The target was a bacterial protein of the C_GCAxxG_C_C family, or possibly a single domain of one. The site brought together both ends of its chain and several helices and loops in between, forming a surface rich in charged side chains. Nothing was measured in a lab: every structure and every outcome was computed.

The target sequence: MMNRSEEAKELFLSGYNCAQSILLSFADDLKFSKELAQKMAAGFGGGMGKRQETCGAVTGAIMVLGMMKGEEVNNNDELKAAAYGGVKDLTREFVASYKTTRCRDLTGCDLNTPEGEAKFKEEKIMENVCAGCVQKAVQIVENLTA

The starting design, an 85-residue minibinder: SSLRHSDAELKRLLVRANRRAIRRGRYEDPARRRRAARILQRLADGTLTIAVVRRRIAKEGRRYMARVYKRRYGFSDADVRRILR

Modelled complex:
């Protein structure tokens, strides 16, 4: 059985964005529609629509944490508290590895310029940086929910 | 509150509970079988450590974790009691 972090990496490298790839790697586990998840997560790639803010690996993980924390809570106040706690733990662990959650900082290039796009491709930043972020986010979620 | 088990004992109990859940879940819920198989794989390859398991139980509490073990993972009541002792 392929581990989930490798599954998410393969989905990401096949053309899904970071957030989509993470949701899809949990879809069978959490029994949600892959088609719906692809649509819901589509705007979170490129740090929310190529604005290069919060990495889609982080926002995808946040969506998964909400679904998993929601399985065993009794009301929406408890859901919010559990989800917010999960986000704090996720962010702390992600920043411990990468120092930032911002796509712009993680990639080191401006994806909204031809020069930045060229750098992204030439330095294989998708493979060398972004894929690792996807894997790390999945690993963190799996540890927070084990 | 701390569990009474050594790491080796807790790992053994988790392995047994997941193996039993796989056998029971053969026709009930394929997702539970996959969850149990992933846990066994992660325990075996070291990507899930007992320290992580202890931290989760300490953070969430025994009553919440009993529900997770029972409902998400399909552990028997006896296995849940053994693990959370």
């Amino acid at each position: 059985m392929m581990n989930r972090s490798e599954e998410a990496k393969e989905l990401f490298l096949s053309g899904y964005n970071c957030a989509q790839s993470i949701l899809l790697s949990f879809a069978d586990d959490l029994k949600f529609s892959k088609e719906l998840a692809q649509k819901m997560a589509a705007g979170f790639g490129g740090g929310m629509g190529k604005r290069q803010e919060t990495c889609g690996a982080v926002t995808g993980a946040i969506m998964v944490l909400g679904m998993m924390k929601g399985e065993e809570v009794n009301n929406n106040d408890e859901l919010k508290a559990a989800a917010y706690g999960g986000v704090k733990d996720l962010t702390r662990e992600f920043v411990a590895s990468y120092k930032t959650t911002r796509c712009r900082d993680l990639t080191g290039c401006d994806l909204n310029t031809p020069e930045g796009e060229a750098k992204f491709k030439e330095e294989k930043i998708m493979e060398n940086v972004c894929a690792g972020c996807v894997q790390k986010a999945v690993q963190i979620v799996e540890n927070l929910t084990a | 509150s701390s569990l009474r088990h050594s790491d080796a004992e807790l790992k053994r109990l988790l392995v047994r509970a997941n193996r039993r859940a796989i056998r029971r879940g053969r026709y009930e819920d394929p997702a539970r079988r996959r969850r149990a198989a992933r846990i066994l794989q992660r325990l075996a390859d070291g990507t899930l450590t007992i320290a992580v398991v202890r931290r989760r139980i300490a953070k969430e509490g025994r009553r919440y974790m009993a529900r997770v073990y029972k409902r998400r993972y399909g552990f028997s009541d006896a296995d849940v009691r053994r693990i959370l002792r």

In the starting model, the binder's second helix lay against the target's N-terminus and reached Asp29, Glu142 and Asn143. Its third helix met the target's C-terminus, Lys69 and Asp89, and its fourth ran past Glu71 and Glu72. All mutations were in the binder. Each variant was built from, and compared with, the best design so far, which we'll call the reference.

We begin with Gln41→Val + Arg56→Met + Tyr64→Asn, a far poorer predicted binder than the start. Gln41 had hydrogen-bonded to the backbone of target Met1, Arg56 to the backbone of target Leu144, Thr145 and Ala146, and Tyr64 had rested against target Glu72. The variant could not be placed reliably on the target. Valine and methionine side chains cannot donate those hydrogen bonds, a plausible cause, but no single mutation could be blamed.

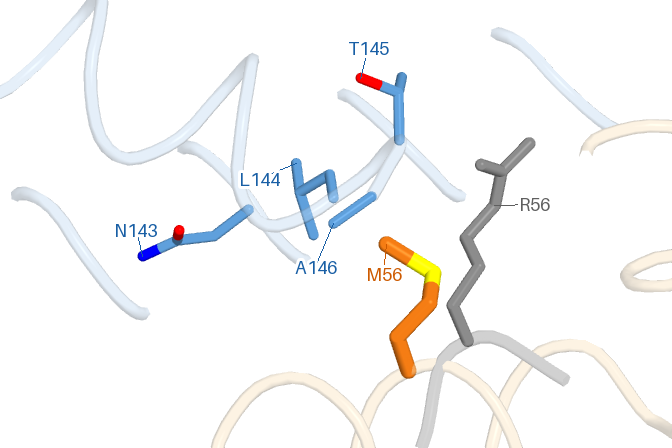
Arg56→Met near target Asn143, Leu144, Thr145 and Ala146, with the old side chain in gray, the new one in orange and target residues in blue. These views use one predicted model apiece and draw its polar contacts as dashes; some don't hold up in repeat predictions, and the text doesn't count them.

With Tyr27→Phe, predicted affinity was about unchanged. Neither ring made lasting contact with the target from this loop, so the hydroxyl seemed dispensable. Binder Arg56 picked up some packing against target Leu144, to no evident benefit, and the start remained the reference.

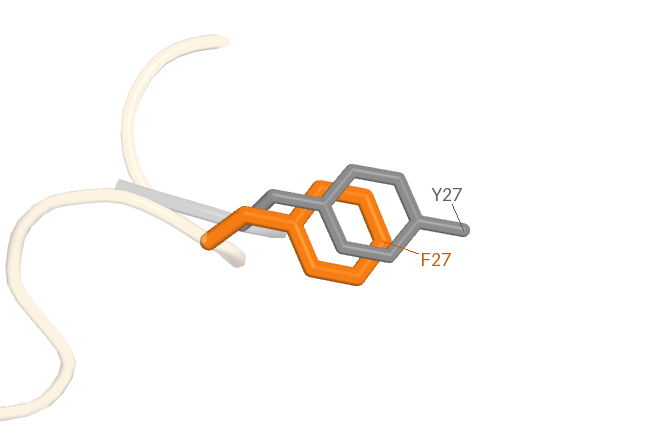
Tyr27→Phe, with no target residue near enough to draw.

Arg67→Met was expected to hurt. In the fourth helix, the arginine had lain against target Glu72, paired with its charge and hydrogen-bonded to its backbone. Methionine kept only the packing, and binder Arg71 also lost its salt bridge to Glu72. Binder Arg56 and Tyr64 made new polar contacts with that glutamate, but apparently these did not replace what the arginine's polar tip had supplied.

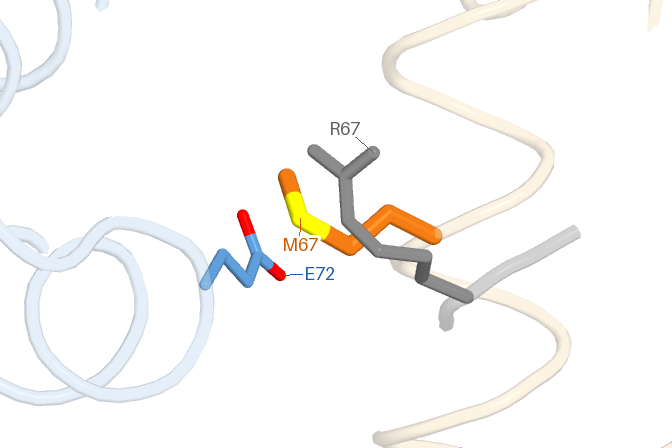
Arg67→Met beside target Glu72.

Next door, Val68→Ile scored below the reference. Valine had only grazed target Glu72, whereas the larger isoleucine packed against it. Binder Arg34 gained a hydrogen bond to the backbone of target Asp28, while Arg71 lost its salt bridge to Glu72. The added bulk may have disturbed the arrangement around the glutamate, though the contacts did not settle the cause.

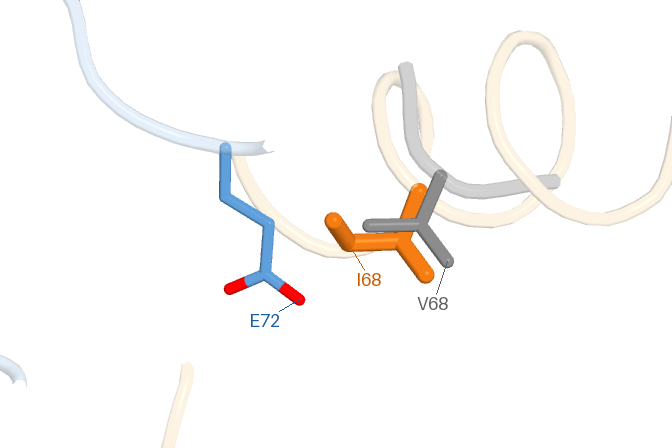
Val68→Ile beside target Glu72.

Val52→Thr scored level with the reference and was not kept. Both side chains packed from the third helix against target Asn143. Threonine has nearly the same branched shape as valine, which probably let it fill the same space despite its hydroxyl.

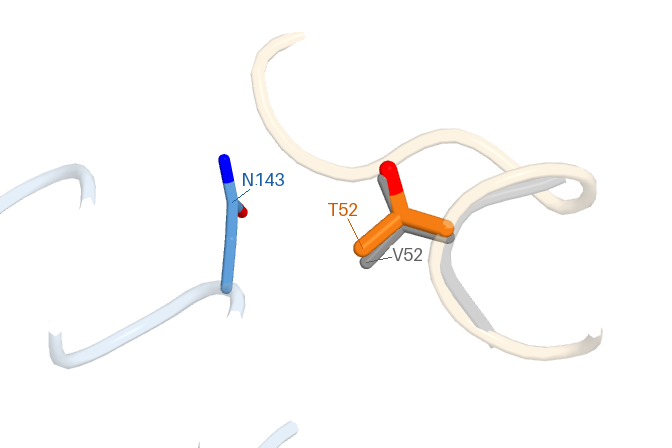
Val52→Thr beside target Asn143.

Predicted binding was much weaker with Glu60→Trp. The glutamate, also in the third helix, had formed a salt bridge with target Lys69, and without it the model found no dependable pose. Tryptophan removed the negative charge and added a large ring, and either change could have been responsible.

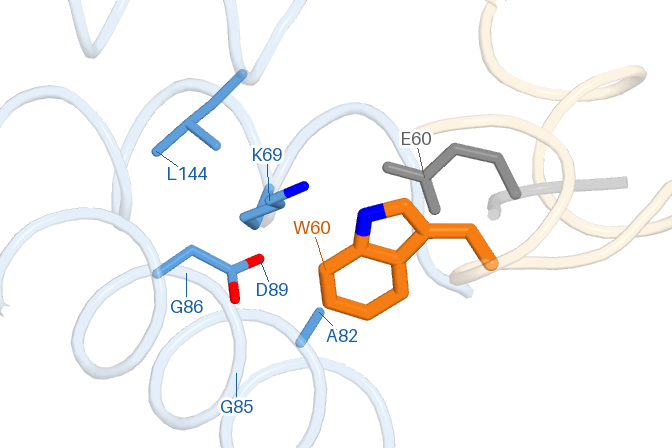
Glu60→Trp with target Lys69, Ala82, Gly85, Gly86, Asp89 and Leu144.

Gln41→Arg gave a poorer predicted binder. The glutamine's hydrogen bond from the second helix to the backbone of target Met1 gave way to an uncertain placement of the whole binder. Arginine can donate hydrogen bonds too, so its length, or its positive charge near the start of the target chain, may have been the difficulty.

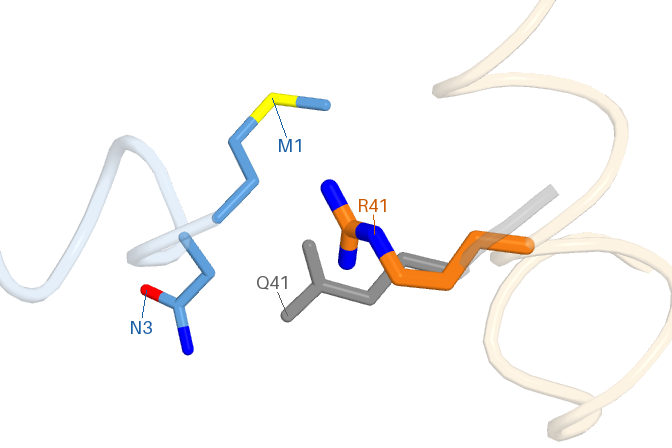
Gln41→Arg near target Met1 and Asn3.

For Arg38→Asp, predicted affinity was far lower. One helical turn from Gln41, this arginine had packed against target Met1 and Arg4, hydrogen-bonded to the backbone of Met2 and formed a salt bridge with Glu7, despite the like charge of Arg4 nearby. No trustworthy pose emerged for the variant. Aspartate was probably too short to cover that surface, and its charge would oppose Glu7.

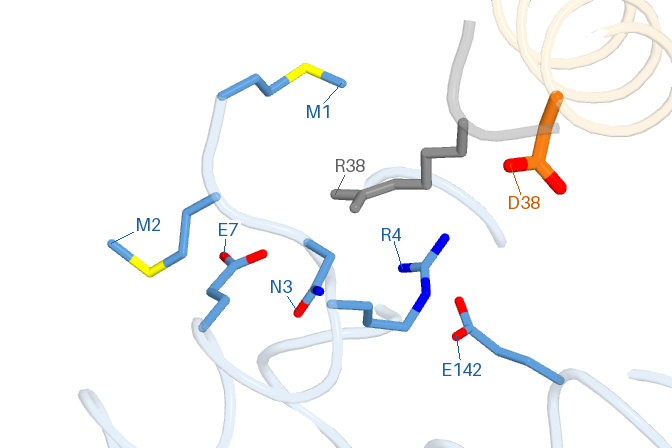
Arg38→Asp with target Met1, Met2, Asn3, Arg4, Glu7 and Glu142.

Gln41→Glu + Val52→Leu + Arg56→Leu scored far below the reference. The original residues had engaged both ends of the target chain, Gln41 at Met1, Val52 at Asn143 and Arg56 along the C-terminal backbone. The model could no longer settle on a complex. Lost hydrogen-bond donors at binder positions 41 and 56 offered one explanation, but the three effects could not be separated.

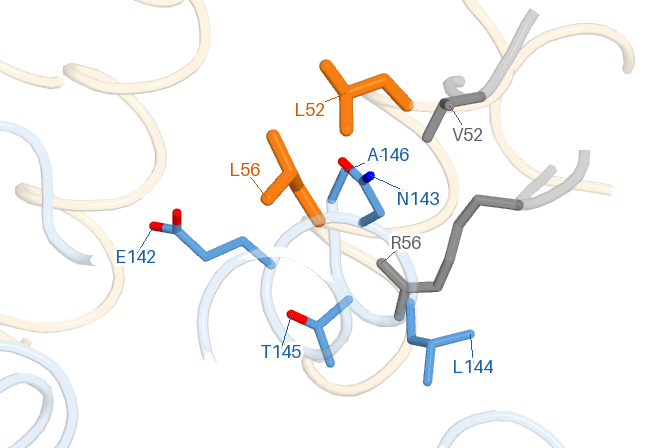
Arg56→Leu and Val52→Leu, overlaid on the reference's pose, with target Glu142, Asn143, Leu144, Thr145 and Ala146.

Glu28→Ala + Asp29→Ser + Ile39→Leu was a better predicted binder and became the reference. Of the original residues, only the binder's Asp29 had steadily touched the target, through a salt bridge with Lys31, and none of the replacements did. Nearby, binder Ala31 now packed against target Lys31, Arg34 bonded to the backbone of target Asp28, and Arg35 paired with target Glu71, while the Arg71 bridge to Glu72 disappeared. Removing acidic loop residues may have eased the approach to the target's own Asp28 and Asp29, although no mutation was tested alone.

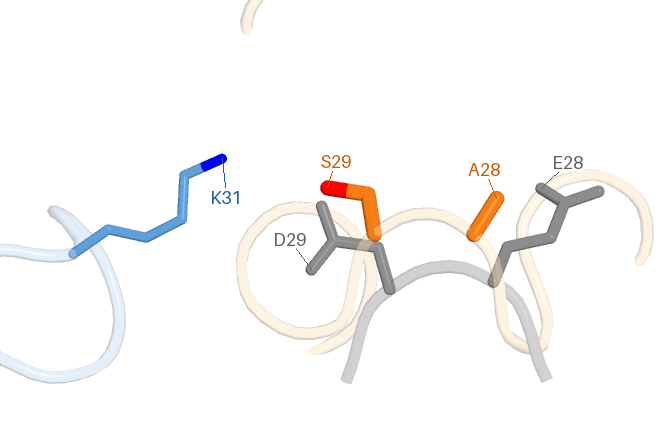
Asp29→Ser and Glu28→Ala near target Lys31.

Against this new reference, Lys59→Pro was expected to hurt badly. The lysine had formed a salt bridge with target Asp89, while lying near the like charge of target Arg92. The variant had no credible pose. Proline both removes the charge and breaks a helix's backbone hydrogen bonding, so the damage may have come from distorting the third helix as much as from losing the bridge.

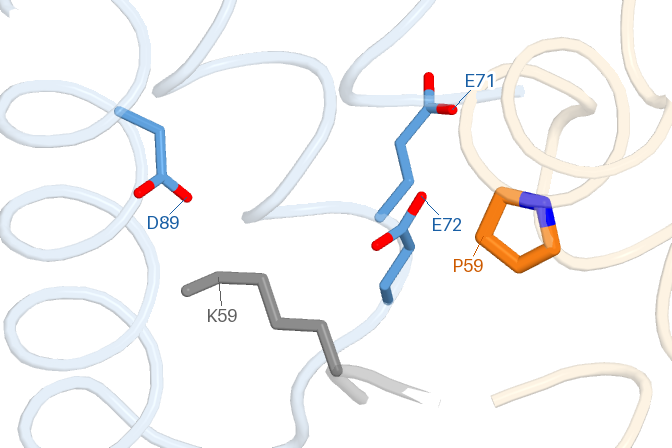
Lys59→Pro, overlaid on the reference's pose, with target Glu71, Glu72 and Asp89.

Tyr73→Phe lowered predicted affinity. Either ring packed from the fourth helix against the target's terminal Ala146, so the contacts did not explain the difference. Still, a hydroxyl had been dispensable at position 27 and seemed to matter here.

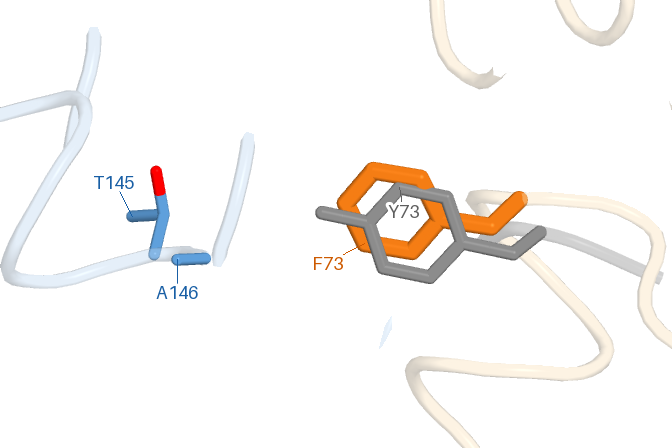
Tyr73→Phe near target Thr145 and Ala146.

Arg38→Leu produced a far poorer predicted binder. The arginine's contacts with target Met1, Met2, Arg4 and Glu7 again gave way to an unresolved pose. Leucine avoided aspartate's clash of charges and still fared badly, which suggested that this position needed arginine's reach and its positive, hydrogen-bonding tip.

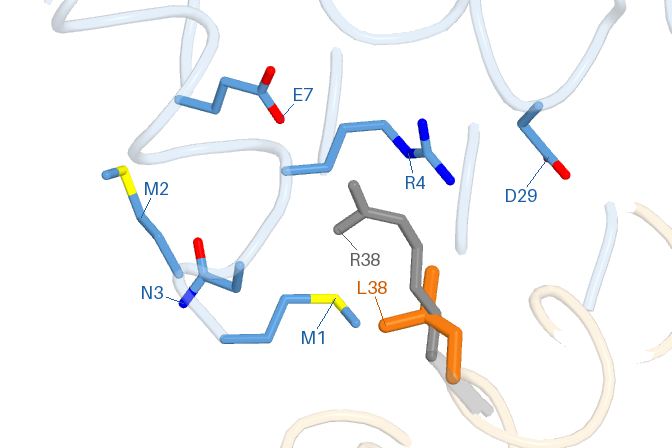
Arg38→Leu with target Met1, Met2, Asn3, Arg4, Glu7 and Asp29.

Predicted binding was also much weaker with Val52→Ser. Valine had packed against target Asn143, but serine kept no stable contact with the target. Compare threonine, which had been tolerated in the starting design and differs from serine by just a methyl group. The likely requirement was enough branched bulk to reach Asn143, with a hydroxyl acceptable as long as that bulk remained.

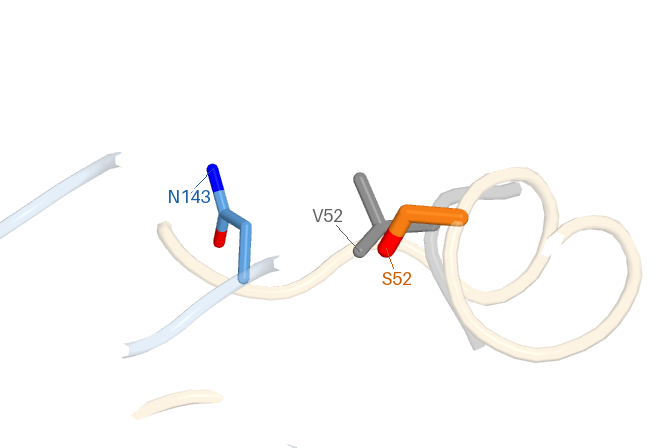
Val52→Ser beside target Asn143.

Arg42→Tyr + Arg56→Met + Arg67→Lys scored far below the reference. Arg42 had formed a salt bridge with target Glu142 and a hydrogen bond with Asn143. Arg56 had held the C-terminal backbone and paired with target Glu72, and Arg67 had reached the Glu72 backbone and Glu78. The variant's position on the target was left in doubt. Losing so much polar contact was a likely cause, though Arg56, changed in several variants, was never changed by itself.

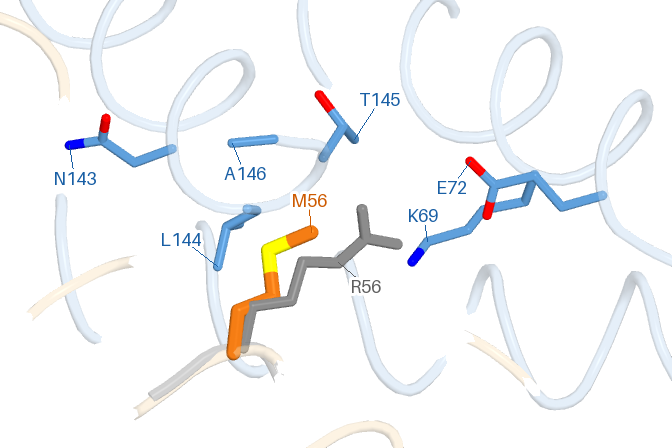
Arg56→Met, overlaid on the reference's pose, with target Lys69, Glu72, Asn143, Leu144, Thr145 and Ala146.

With Arg35→Leu, predicted affinity was higher, and the mutation was carried forward. In the second helix, the arginine had packed against target Asp29, hydrogen-bonded to its backbone and paired with target Glu71. Leucine kept just the packing, while binder Arg32 took over the salt bridge to Glu71. Farther off, Arg56 and Tyr64 lost polar contacts with target Glu72, and Lys59 no longer sat near target Arg92. A helix-friendly hydrophobic residue may have suited this spot because a neighbor could supply the charge.

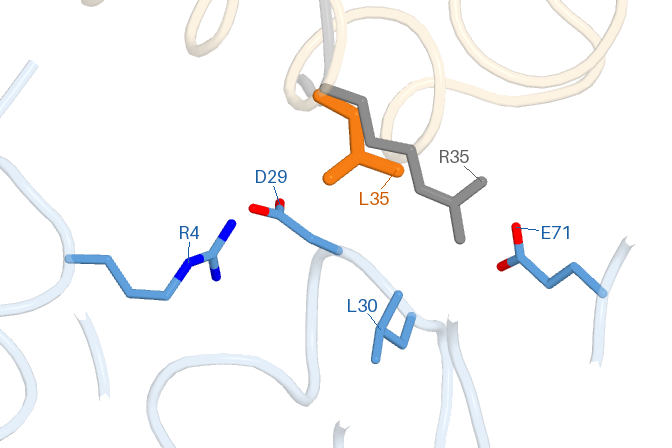
Arg35→Leu with target Arg4, Asp29, Leu30 and Glu71.

Ile22→Leu was expected to help and joined the reference. Neither residue had a persistent contact with the target from the first helix, so the interface offered no explanation. Leucine generally favors helices more than isoleucine does, and it may have steadied the binder's own fold.

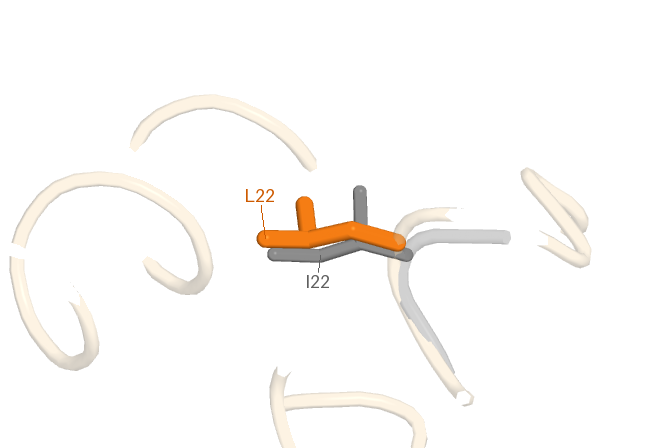
Ile22→Leu, with no target residue near enough to draw.

Tyr64→Val strengthened predicted binding and was kept as well. The tyrosine had hydrogen-bonded to the backbone of target Lys69 and lain against Glu72, which valine only brushed. The surroundings rearranged: binder Arg56 regained its salt bridge to Glu72, Val68 packed against that glutamate, and Glu60 came near its like charge. Binder Arg67 and Arg71, whose contacts had shifted between models, gave up salt bridges to it. Removing the large ring may have let the third and fourth helices settle differently around Glu72.

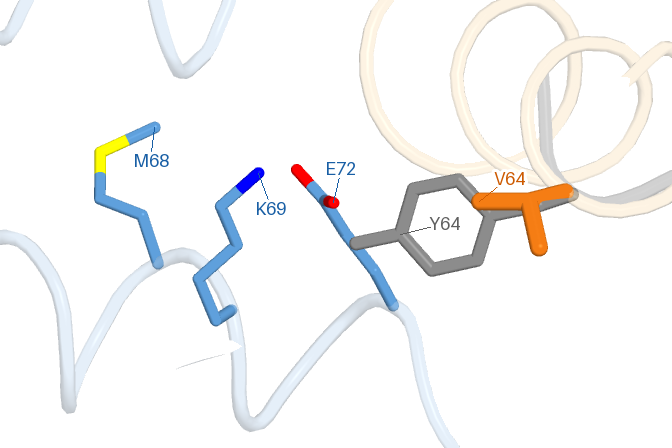
Tyr64→Val with target Met68, Lys69 and Glu72.

That variant was the best overall, a far better predicted binder than the start, with a confidently modelled interface. It carried Ile22→Leu + Glu28→Ala + Asp29→Ser + Arg35→Leu + Ile39→Leu + Tyr64→Val.

The final sequence: SSLRHSDAELKRLLVRANRRALRRGRYASPARRRLAARLLQRLADGTLTIAVVRRRIAKEGRRVMARVYKRRYGFSDADVRRILR

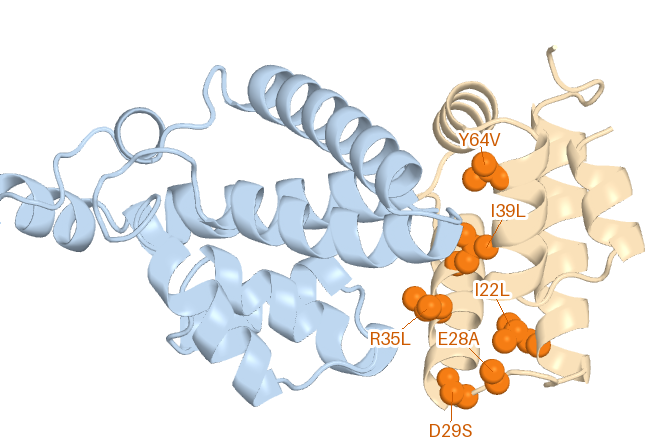
The whole final complex, with the target in pale blue, the binder in pale orange and the side chains that differ from the start as orange spheres.

So what did this target want from a binder? The predictions favored a grip on both ends of its chain. At the target's N-terminus, that meant the long, positive Arg38 reaching Met1, Met2 and Glu7, with the neutral amide of Gln41 bonding to the Met1 backbone. At the C-terminus, it meant valine or threonine at binder position 52 against Asn143, and tyrosine at 73 against Ala146. Binder Arg42 and Arg56 supplied hydrogen bonds there too, though the case for them rested on the models and on combined mutations.

Across the rest of the site, the predictions favored complementary charges, with binder Glu60 facing target Lys69, Lys59 facing Asp89, and Arg32 and Arg72 facing Glu71. Around target Glu72, they preferred arginine at binder position 67, bonding to the backbone, and compact valines at 64 and 68. Leucine suited position 35 against target Asp29 and position 22 away from the interface, and a less acidic binder loop at 28 and 29 may have contributed.

They disfavored acidic or hydrophobic replacements for Arg38, arginine at 41, serine at 52, proline in the third helix, tryptophan at 60, methionine at 67, extra bulk at 68 and loss of the hydroxyl at 73. Nor did they reward every contact: each accepted change at the interface gave up a salt bridge or hydrogen bond, while leaving the residues that held the target's two ends in place.